Biochemist: The target is a FAS1-like dehydratase domain-containing protein from Actinomycetes, possibly just one domain of it: MADTAPLTNETGPGPSPQLTKETGPRPSPRLTRDTGPALSPGARLTPFTVTVERGRLRFFGSVIGLEDTEFTSLERAREAGHHDLPVPPTFLFGLELEHQAHAQGPDGPPVDPSRVLHTEQSFNYHETAHAGDELVFSPVITDVYRRRAGTMEFVVRDTAVTRPDGTAVADLHQVIMVRHPEGER

The starting design is a 67-residue minibinder: NAYYLYALAMEIIVPSLAKLENGKIMIRFDFSSDNDDDLSDEEIDKIFEKQQKLFDEKMDEILKKLQ

Computed backbone of the complex, before any changes:
């Protein structure tokens, strides 16, 4: 009963090596960066869909001081003309960050969050979203640049938030700075 | 996951800093690409410390509300 070497079912790596997805914060021999996933200007990140959960909306509202308002009370929301709790303007940022926290590779977070400064965030709304809505987030890295001999890396992220049929809901704009103690200095 | 906790705290910090500018909701922090050339490494370290302190304070508030 010969135990032949298994044929390479993986058939070797495909033409598109996805080596960044396996190496999170750990260095790998020659294919990953010490500072986490490589990001390039113009990169389209993986779109994702979130259903807006009423419980999460209510918790968010509670924490930021919106108790007994249309953002936390269905009765008050309906009095204000909403069929369910409306999304407060900054809530979508949290959904994007939460998804990023669990993503891998270029979609994922910086390797070391202690080296990250959030420098700018903006929101441009086209429609009000409500609890129960499905929202599609389509992030793009619109710019990446370095300052101070490479020790400061700025990452600009623009995310279109749409309904599944493509209807625009919001545009998110985010800039973070990642500090590289080793830098390319 | 430390980045998830960071994300949750930033979710809560951002509304307190928001301003309406030109029909957009804008949040600007103490450090940006507009002023990065003028700050020393020590000043940047203090900005990191300030952001971490704000994060820790908001995490304490969140944990209290979960109880």
């Amino acid at each position: 009963m010969a135990d032949t070497a298994p044929l390479t079912n993986e058939t070797g790596p495909g033409p598109s090596p996805q080596l960044t997805k396996e190496t999170g914060p750990r260095p790998s021999p020659r294919l990953t960066r010490d500072t986490g996933p490589a990001l390039s200007p113009g990169a389209r990140l993986t779109p994702f869909t979130v259903t807006v959960e009423r419980g999460r909306l209510r918790f968010f509202g509670s924490v930021i001081g919106l108790e007994d308002t249309e953002f936390t009370s269905l009765e008050r929301a309906r009095e204000a003309g909403h069929h369910d709790l409306p999304v407060p303007p900054t809530f979508l940022f949290g959904l994007e960050l939460e998804h990023q926290a669990h993503a891998q590779g270029p979609d994922g977070p910086p390797v070391d969050p202690s080296r990250v400064l959030h420098t700018e965030q903006s929101f441009n709304y086209h429609e009000t979203a409500h609890a129960g809505d499905e929202l599609v987030f389509s992030p793009v890295i619109t710019d990446v640049y370095r300052r101070r001999a490479g020790t400061m890396e700025f990452v600009v992220r623009d995310t279109a938030v749409t309904r599944p049929d493509g209807t625009a809901v919001a545009d998110l704009h985010q800039v973070i700075m990642v500090r590289h103690p080793e830098g390319e200095r | 996951n430390a980045y998830y906790l960071y994300a949750l705290a930033m979710e809560i910090i951002v509304p307190s800093l928001a301003k309406l500018e030109n029909g957009k909701i804008m949040i600007r922090f103490d450090f940006s690409s507009d002023n990065d050339d003028d700050l020393s490494d020590e000043e940047i370290d203090k900005i990191f410390e300030k952001q971490q302190k704000l994060f820790d304070e908001k995490m304490d508030e969140i944990l209290k509300k979960l109880q």

Where does it sit?

Structural biologist: Its first helix lies against target Phe60, Thr90, Phe93 and Leu97. A binder strand pairs with the target strand from Thr119 to Phe123, and the following loop and second helix reach target Leu117, Phe154 and Arg179. All structures and binding effects here are computed, not measured. The best design so far is the reference, and each new design is built on it and compared with it.

Biochemist: What does P15A do?

Structural biologist: It is predicted to bind much more tightly and becomes the reference. Binder Pro15, in the first helix, rests against target Phe60, Ile64 and Thr90, which alanine only grazes. The gain may come from the backbone, since alanine can donate the helical hydrogen bond that proline cannot.

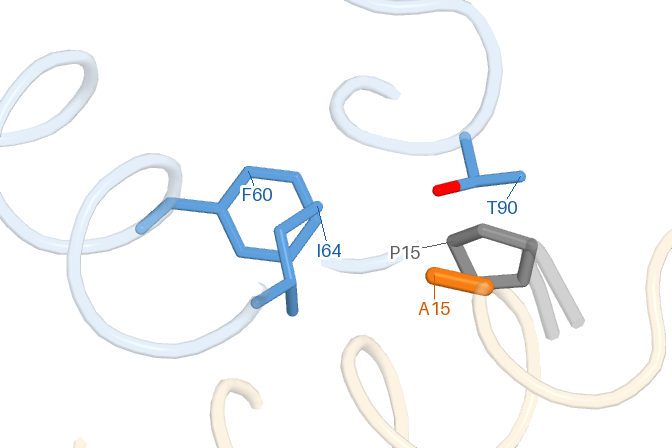
P15A beside target Phe60, Ile64 and Thr90, with the old side chain gray, the new one orange and target residues blue. Throughout, dashed lines are the polar contacts of just the one model drawn; the text counts only contacts that most of the models share.

Biochemist: And F48I?

Structural biologist: That ranks lower. From the second helix, binder Phe48 spans target Arg115, Val116, Leu117, Met177 and Arg179. Isoleucine reaches only Leu117, which suggests that this patch needs a broad side chain.

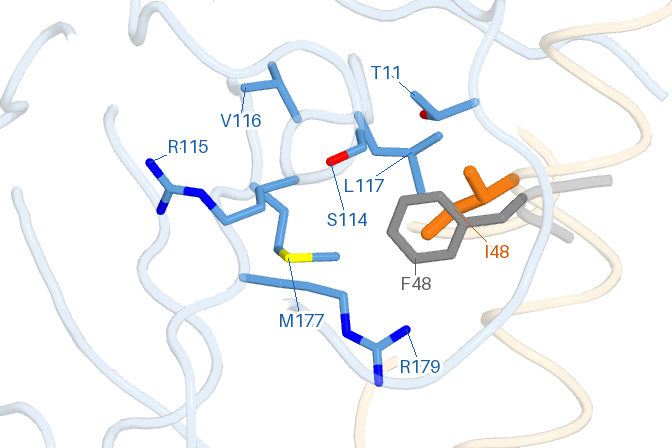
F48I with target Arg115, Leu117, Met177 and Arg179.

Biochemist: What about I12L/V14P/I27Y/S33D?

Structural biologist: Predicted affinity falls sharply. Binder position 14 loses target Thr90 and Phe123, and binder Met10 loses target Phe93 and His118, although the new Asp33 forms a salt bridge with target Arg147. Proline inside the helix is a plausible cause, but this design cannot separate the substitutions.

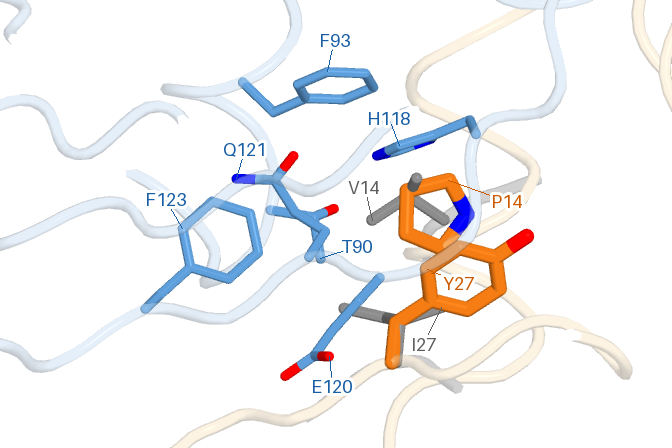
I27Y and V14P with target Thr90, Phe93, His118 and Phe123.

Biochemist: How does M10L/I12K/F31D/D37Q fare?

Structural biologist: It ranks far lower, and the binder shifts. In the binder's loop, Phe31 nestles among target Leu117, Thr119, Met152, Phe154 and Met177, whereas aspartate makes no lasting contact. A charge probably suits that mostly nonpolar patch poorly, though binder positions 10 and 12 also lose target His118 and Val63, respectively.

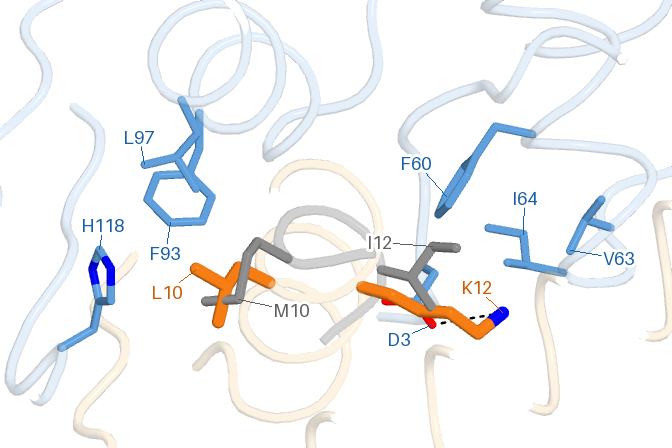
M10L and I12K with target Val63, Ile64, Phe93 and His118.

Biochemist: What happens with E11D?

Structural biologist: Predicted affinity rises, so E11D joins P15A in the reference. Binder Glu11 lies against target Phe60, Phe91 and Gly94. Aspartate trades Phe91 for Phe93 and adds hydrogen bonds to target Thr90 and the Gly94 backbone. The charge is the same, so the shorter side chain seems to place its carboxylate better.

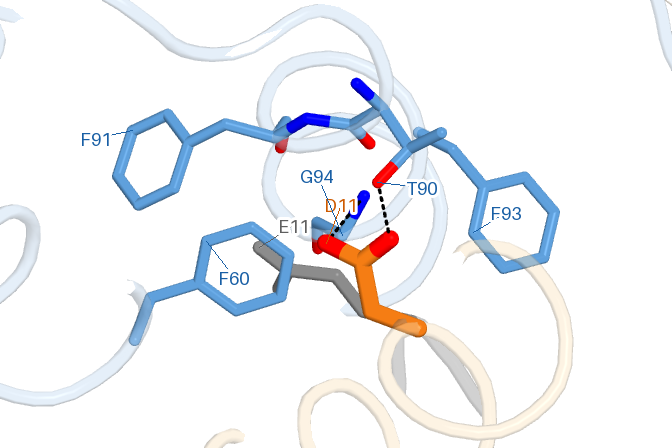
E11D with target Phe60, Thr90, Phe93 and Gly94.

Biochemist: And S32L/D38Y/F48T/K65H?

Structural biologist: This design is predicted to bind much more weakly. Binder Thr48 keeps only target Leu117 from the patch that phenylalanine covers. The binder also moves, and its Asp11 loses the hydrogen bond to target Thr90. Losing the ring fits the F48I result, but the other substitutions may contribute.

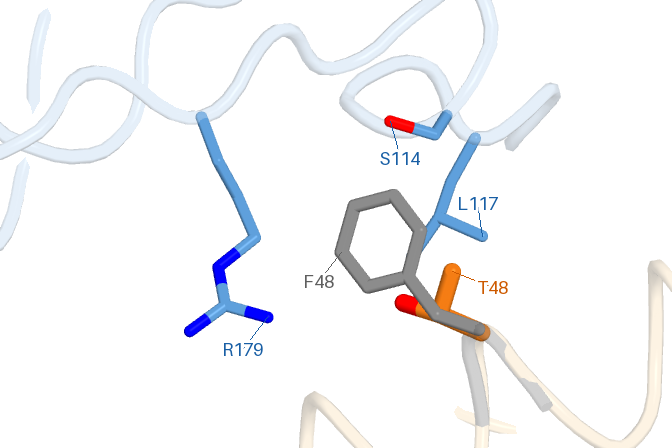
F48T with target Ser114, Leu117 and Arg179, the old binder laid onto the new pose.

Biochemist: What does F29I do?

Structural biologist: It ranks far lower. Just past the binder's strand, Phe29 contacts target His118, Thr119 and Glu120. Isoleucine keeps the backbone hydrogen bond to Thr119 but touches only that residue, and the binder repositions. A side chain that branches near the backbone may fit badly here.

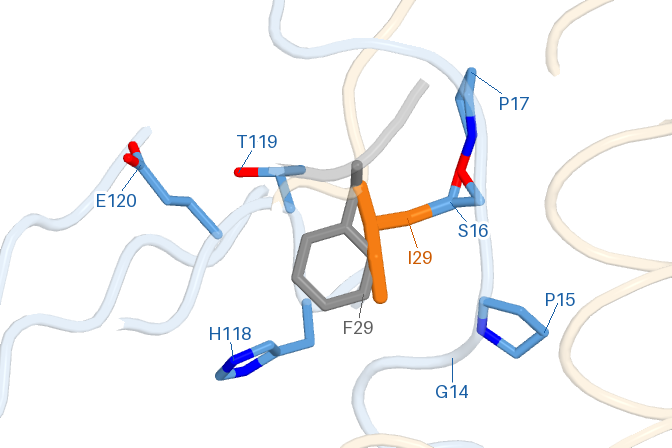
F29I with target His118, Thr119 and Glu120.

Biochemist: How about M26K/I27Y/F31I/L39Y?

Structural biologist: Predicted affinity is about the same, so the reference stays. Binder Tyr27 gains a hydrogen bond to the backbone of target His118, while binder Lys26 loses target Glu120. Binder Ile31 still meets target Leu117, Met152 and Phe154, suggesting that a smaller nonpolar residue can serve there, at least in this combination.

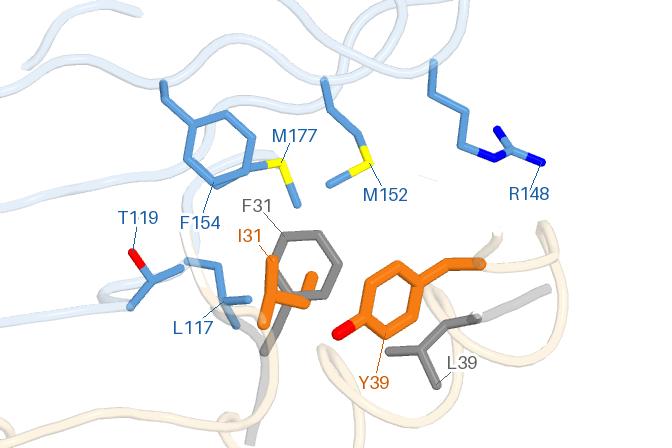
F31I and L39Y with target Leu117, Arg148, Met152 and Phe154.

Biochemist: And I25G?

Structural biologist: Predicted affinity falls steeply. Binder Ile25, on the paired strand, presses against target Pro89 and Phe123. Glycine retains the backbone hydrogen bond to Phe123 but loses that packing, and its flexibility may also loosen the strand. Backbone pairing alone appears insufficient.

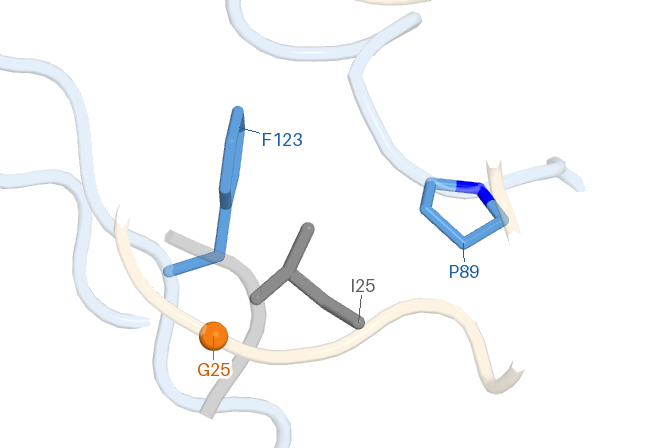
I25G with target Pro89 and Phe123.

Biochemist: What comes of A7G/L8F/F29V/D45S?

Structural biologist: It ranks far lower, and its placement is too uncertain to describe new contacts. In the reference, binder Ala7 and Leu8 lie against target helices, binder Phe29 meets the target strand, and binder Asp45 forms a salt bridge with target Arg179. F29V resembles F29I, but any of these changes could matter.

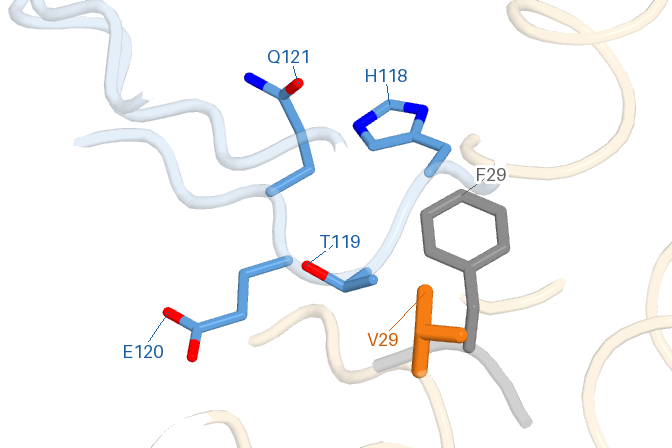
F29V with target His118, Thr119, Glu120 and Gln121.

Biochemist: What does I27Y do alone?

Structural biologist: It ranks about level and is not kept. Binder Ile27 contacts target Gln121 and Phe123. Tyrosine gives up Phe123, lies along target Thr119 to Gln121 and hydrogen-bonds to the His118 backbone. Meanwhile binder Phe29 loses its packing on that strand, so gains and losses may cancel.

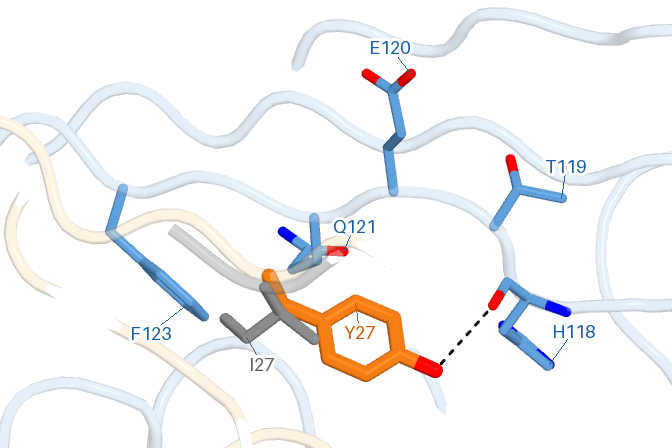
I27Y with target His118, Thr119, Gln121 and Phe123.

Biochemist: And Y3D/I27Y/D36V/Q52E?

Structural biologist: Predicted affinity hardly moves, and the reference stands. Binder Tyr27 behaves as it does alone, and binder Asp3 adds a hydrogen bond to target His102. At binder position 36, valine replaces a salt bridge to target Arg147 with packing against it. Binder position 52 has no stable contact either way.

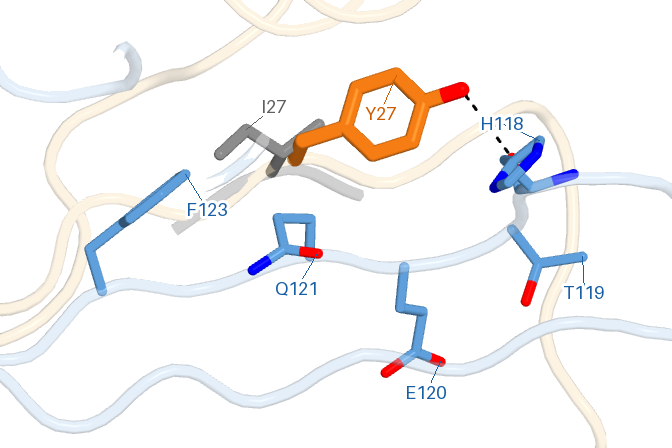
I27Y with the target strand from His118 to Gln121, and Phe123.

Biochemist: How does Y3H compare?

Structural biologist: It is predicted to bind about as tightly and is not carried forward. Early in the binder's first helix, either ring contacts target Ala101 and His102. Histidine adds a hydrogen bond to His102, without evident benefit.

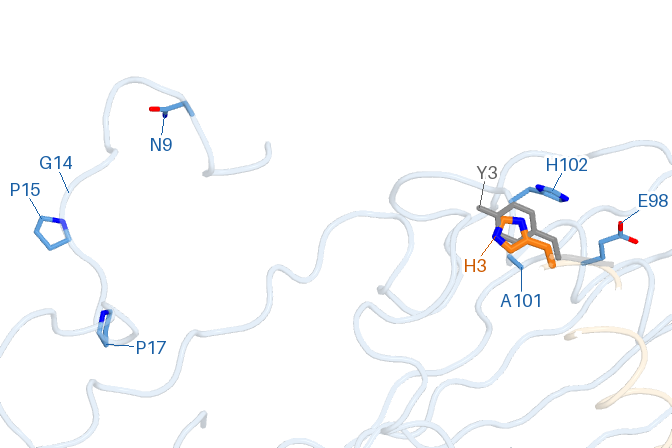
Y3H with target Glu98, Ala101 and His102.

Biochemist: What about V14P alone?

Structural biologist: That is predicted to bind far more weakly. Binder Val14 sits against target Thr90 and Phe93, while proline holds neither. The binder shifts, and its Asp11 loses the hydrogen bond to target Thr90. Proline probably distorts the helix, which could also account for the earlier combination containing V14P.

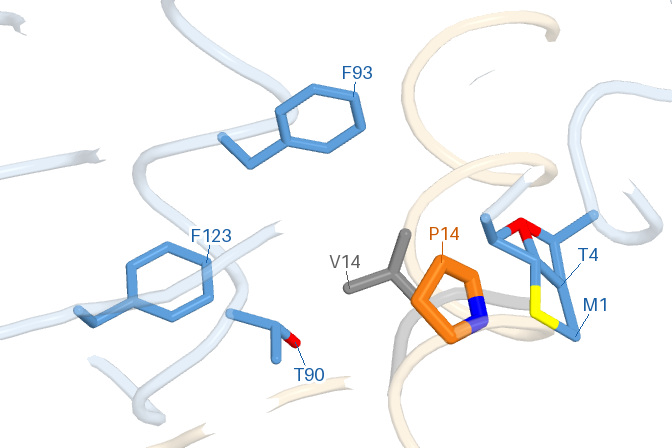
V14P with target Thr90, Phe93 and Phe123.

Biochemist: And F29T?

Structural biologist: It ranks far lower. Binder Thr29 hydrogen-bonds to the backbone of target His118 and Thr119 but loses the ring's packing against His118 and Glu120. Those contacts also vanish with I27Y at no net cost, so they don't fully explain the result. Threonine branches near the backbone as isoleucine does, and that shape may be the problem.

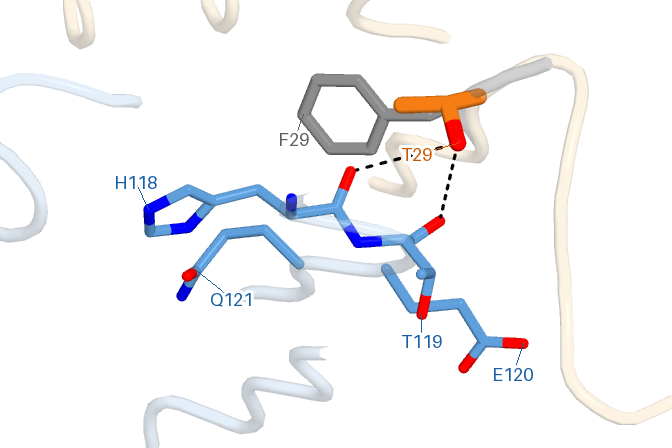
F29T with target His118, Thr119 and Glu120.

Biochemist: What happens with F48Y?

Structural biologist: Predicted affinity is essentially unchanged, so phenylalanine stays. Binder Tyr48 covers nearly the same patch and adds a hydrogen bond to the backbone of target Arg115. Set beside isoleucine and threonine, this suggests that the aromatic ring is what matters.

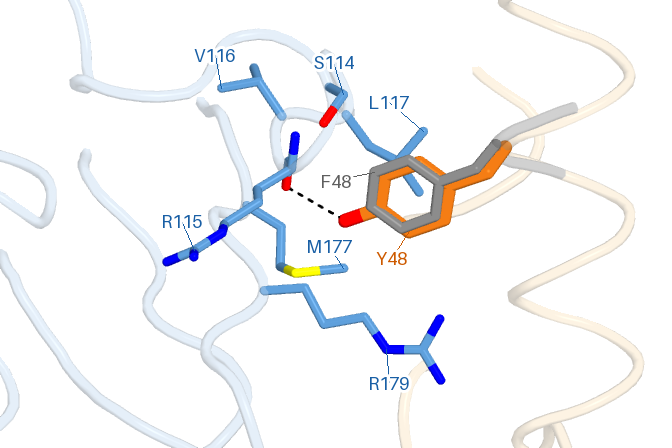
F48Y with target Arg115, Leu117, Met177 and Arg179.

Biochemist: How does I12A/I27Y/F31V/D36V fare?

Structural biologist: It ranks higher and becomes the reference. In a shifted pose, binder Tyr27 bonds to the backbone of target His118, and binder Val36 lies against target Arg147, Arg148 and Phe154. Yet binder Ala12 only brushes target Val63 and Ile64, and binder Val31 keeps just target Met177. Smaller side chains may let the binder settle differently, but the contacts don't clearly explain the gain, and no single substitution can take the credit.

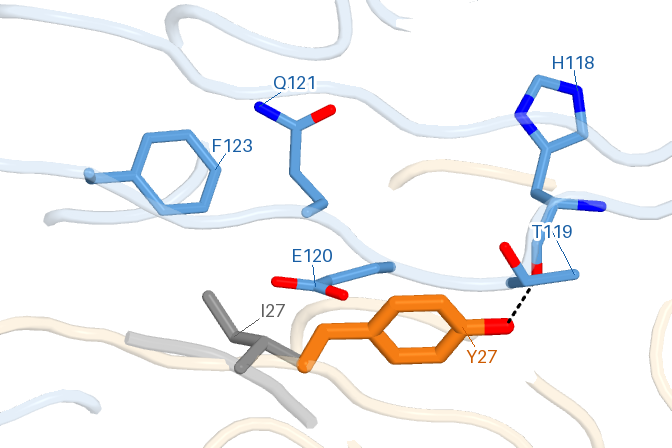
I27Y with target His118, Thr119, Glu120 and Gln121.

Biochemist: And N1A/Y4G/L17K/K24E?

Structural biologist: Predicted affinity falls. Binder Tyr4 leans on target Arg56 and Glu98, whereas glycine offers only a backbone hydrogen bond to Glu98. Binder position 24 largely loses target Asn124, and binder Tyr3 loses target Ala101 and His102. Glycine may fray the helix's start, though its effect isn't isolated.

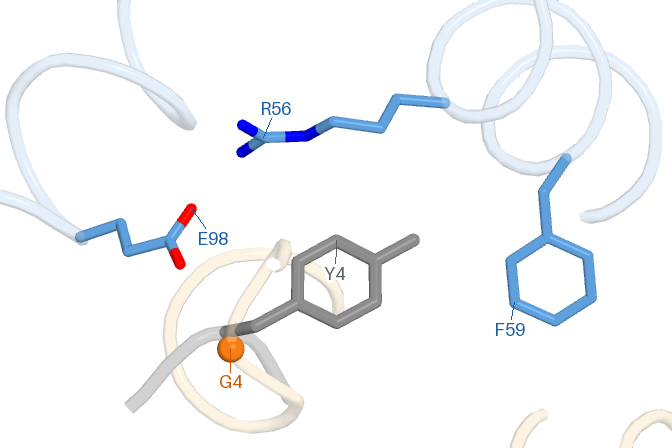
Y4G with target Arg56, Phe59 and Glu98.

Biochemist: Which design is best overall?

Structural biologist: The one carrying E11D/I12A/P15A/I27Y/F31V/D36V, which ranks far higher than the start and has a confidently predicted interface: NAYYLYALAMDAIVASLAKLENGKIMYRFDVSSDNVDDLSDEEIDKIFEKQQKLFDEKMDEILKKLQ

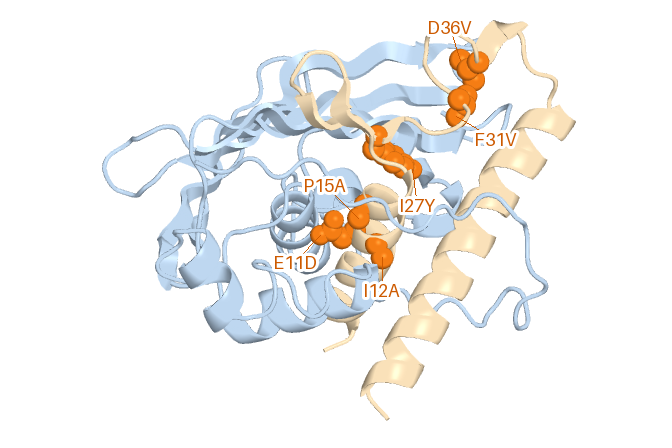
The whole final complex, with the target pale blue, the binder pale orange and side chains that differ from the start as orange spheres.

Biochemist: So what does this target want from a binder?

Structural biologist: The predictions favor a first helix with valine at 14, alanine at 15 and a short aspartate at 11 reaching target Thr90 and Gly94. Along the target strand, they favor backbone pairing supported by nonpolar side chains: binder Ile25 against target Pro89 and Phe123, and binder Phe29 beside target Thr119. Binder position 48 does best with an aromatic ring over target Leu117, Met177 and Arg179. Binder Ala12, Tyr27, Val31 and Val36 are favored as a set.

They disfavor proline at binder positions 14 and 15, glycine at 25, isoleucine or threonine at 29, and isoleucine at 48. Aspartate at 31 is suspect too, though it appears only in combination. An added hydrogen bond does not by itself raise predicted affinity, as Y3H, I27Y and F48Y show.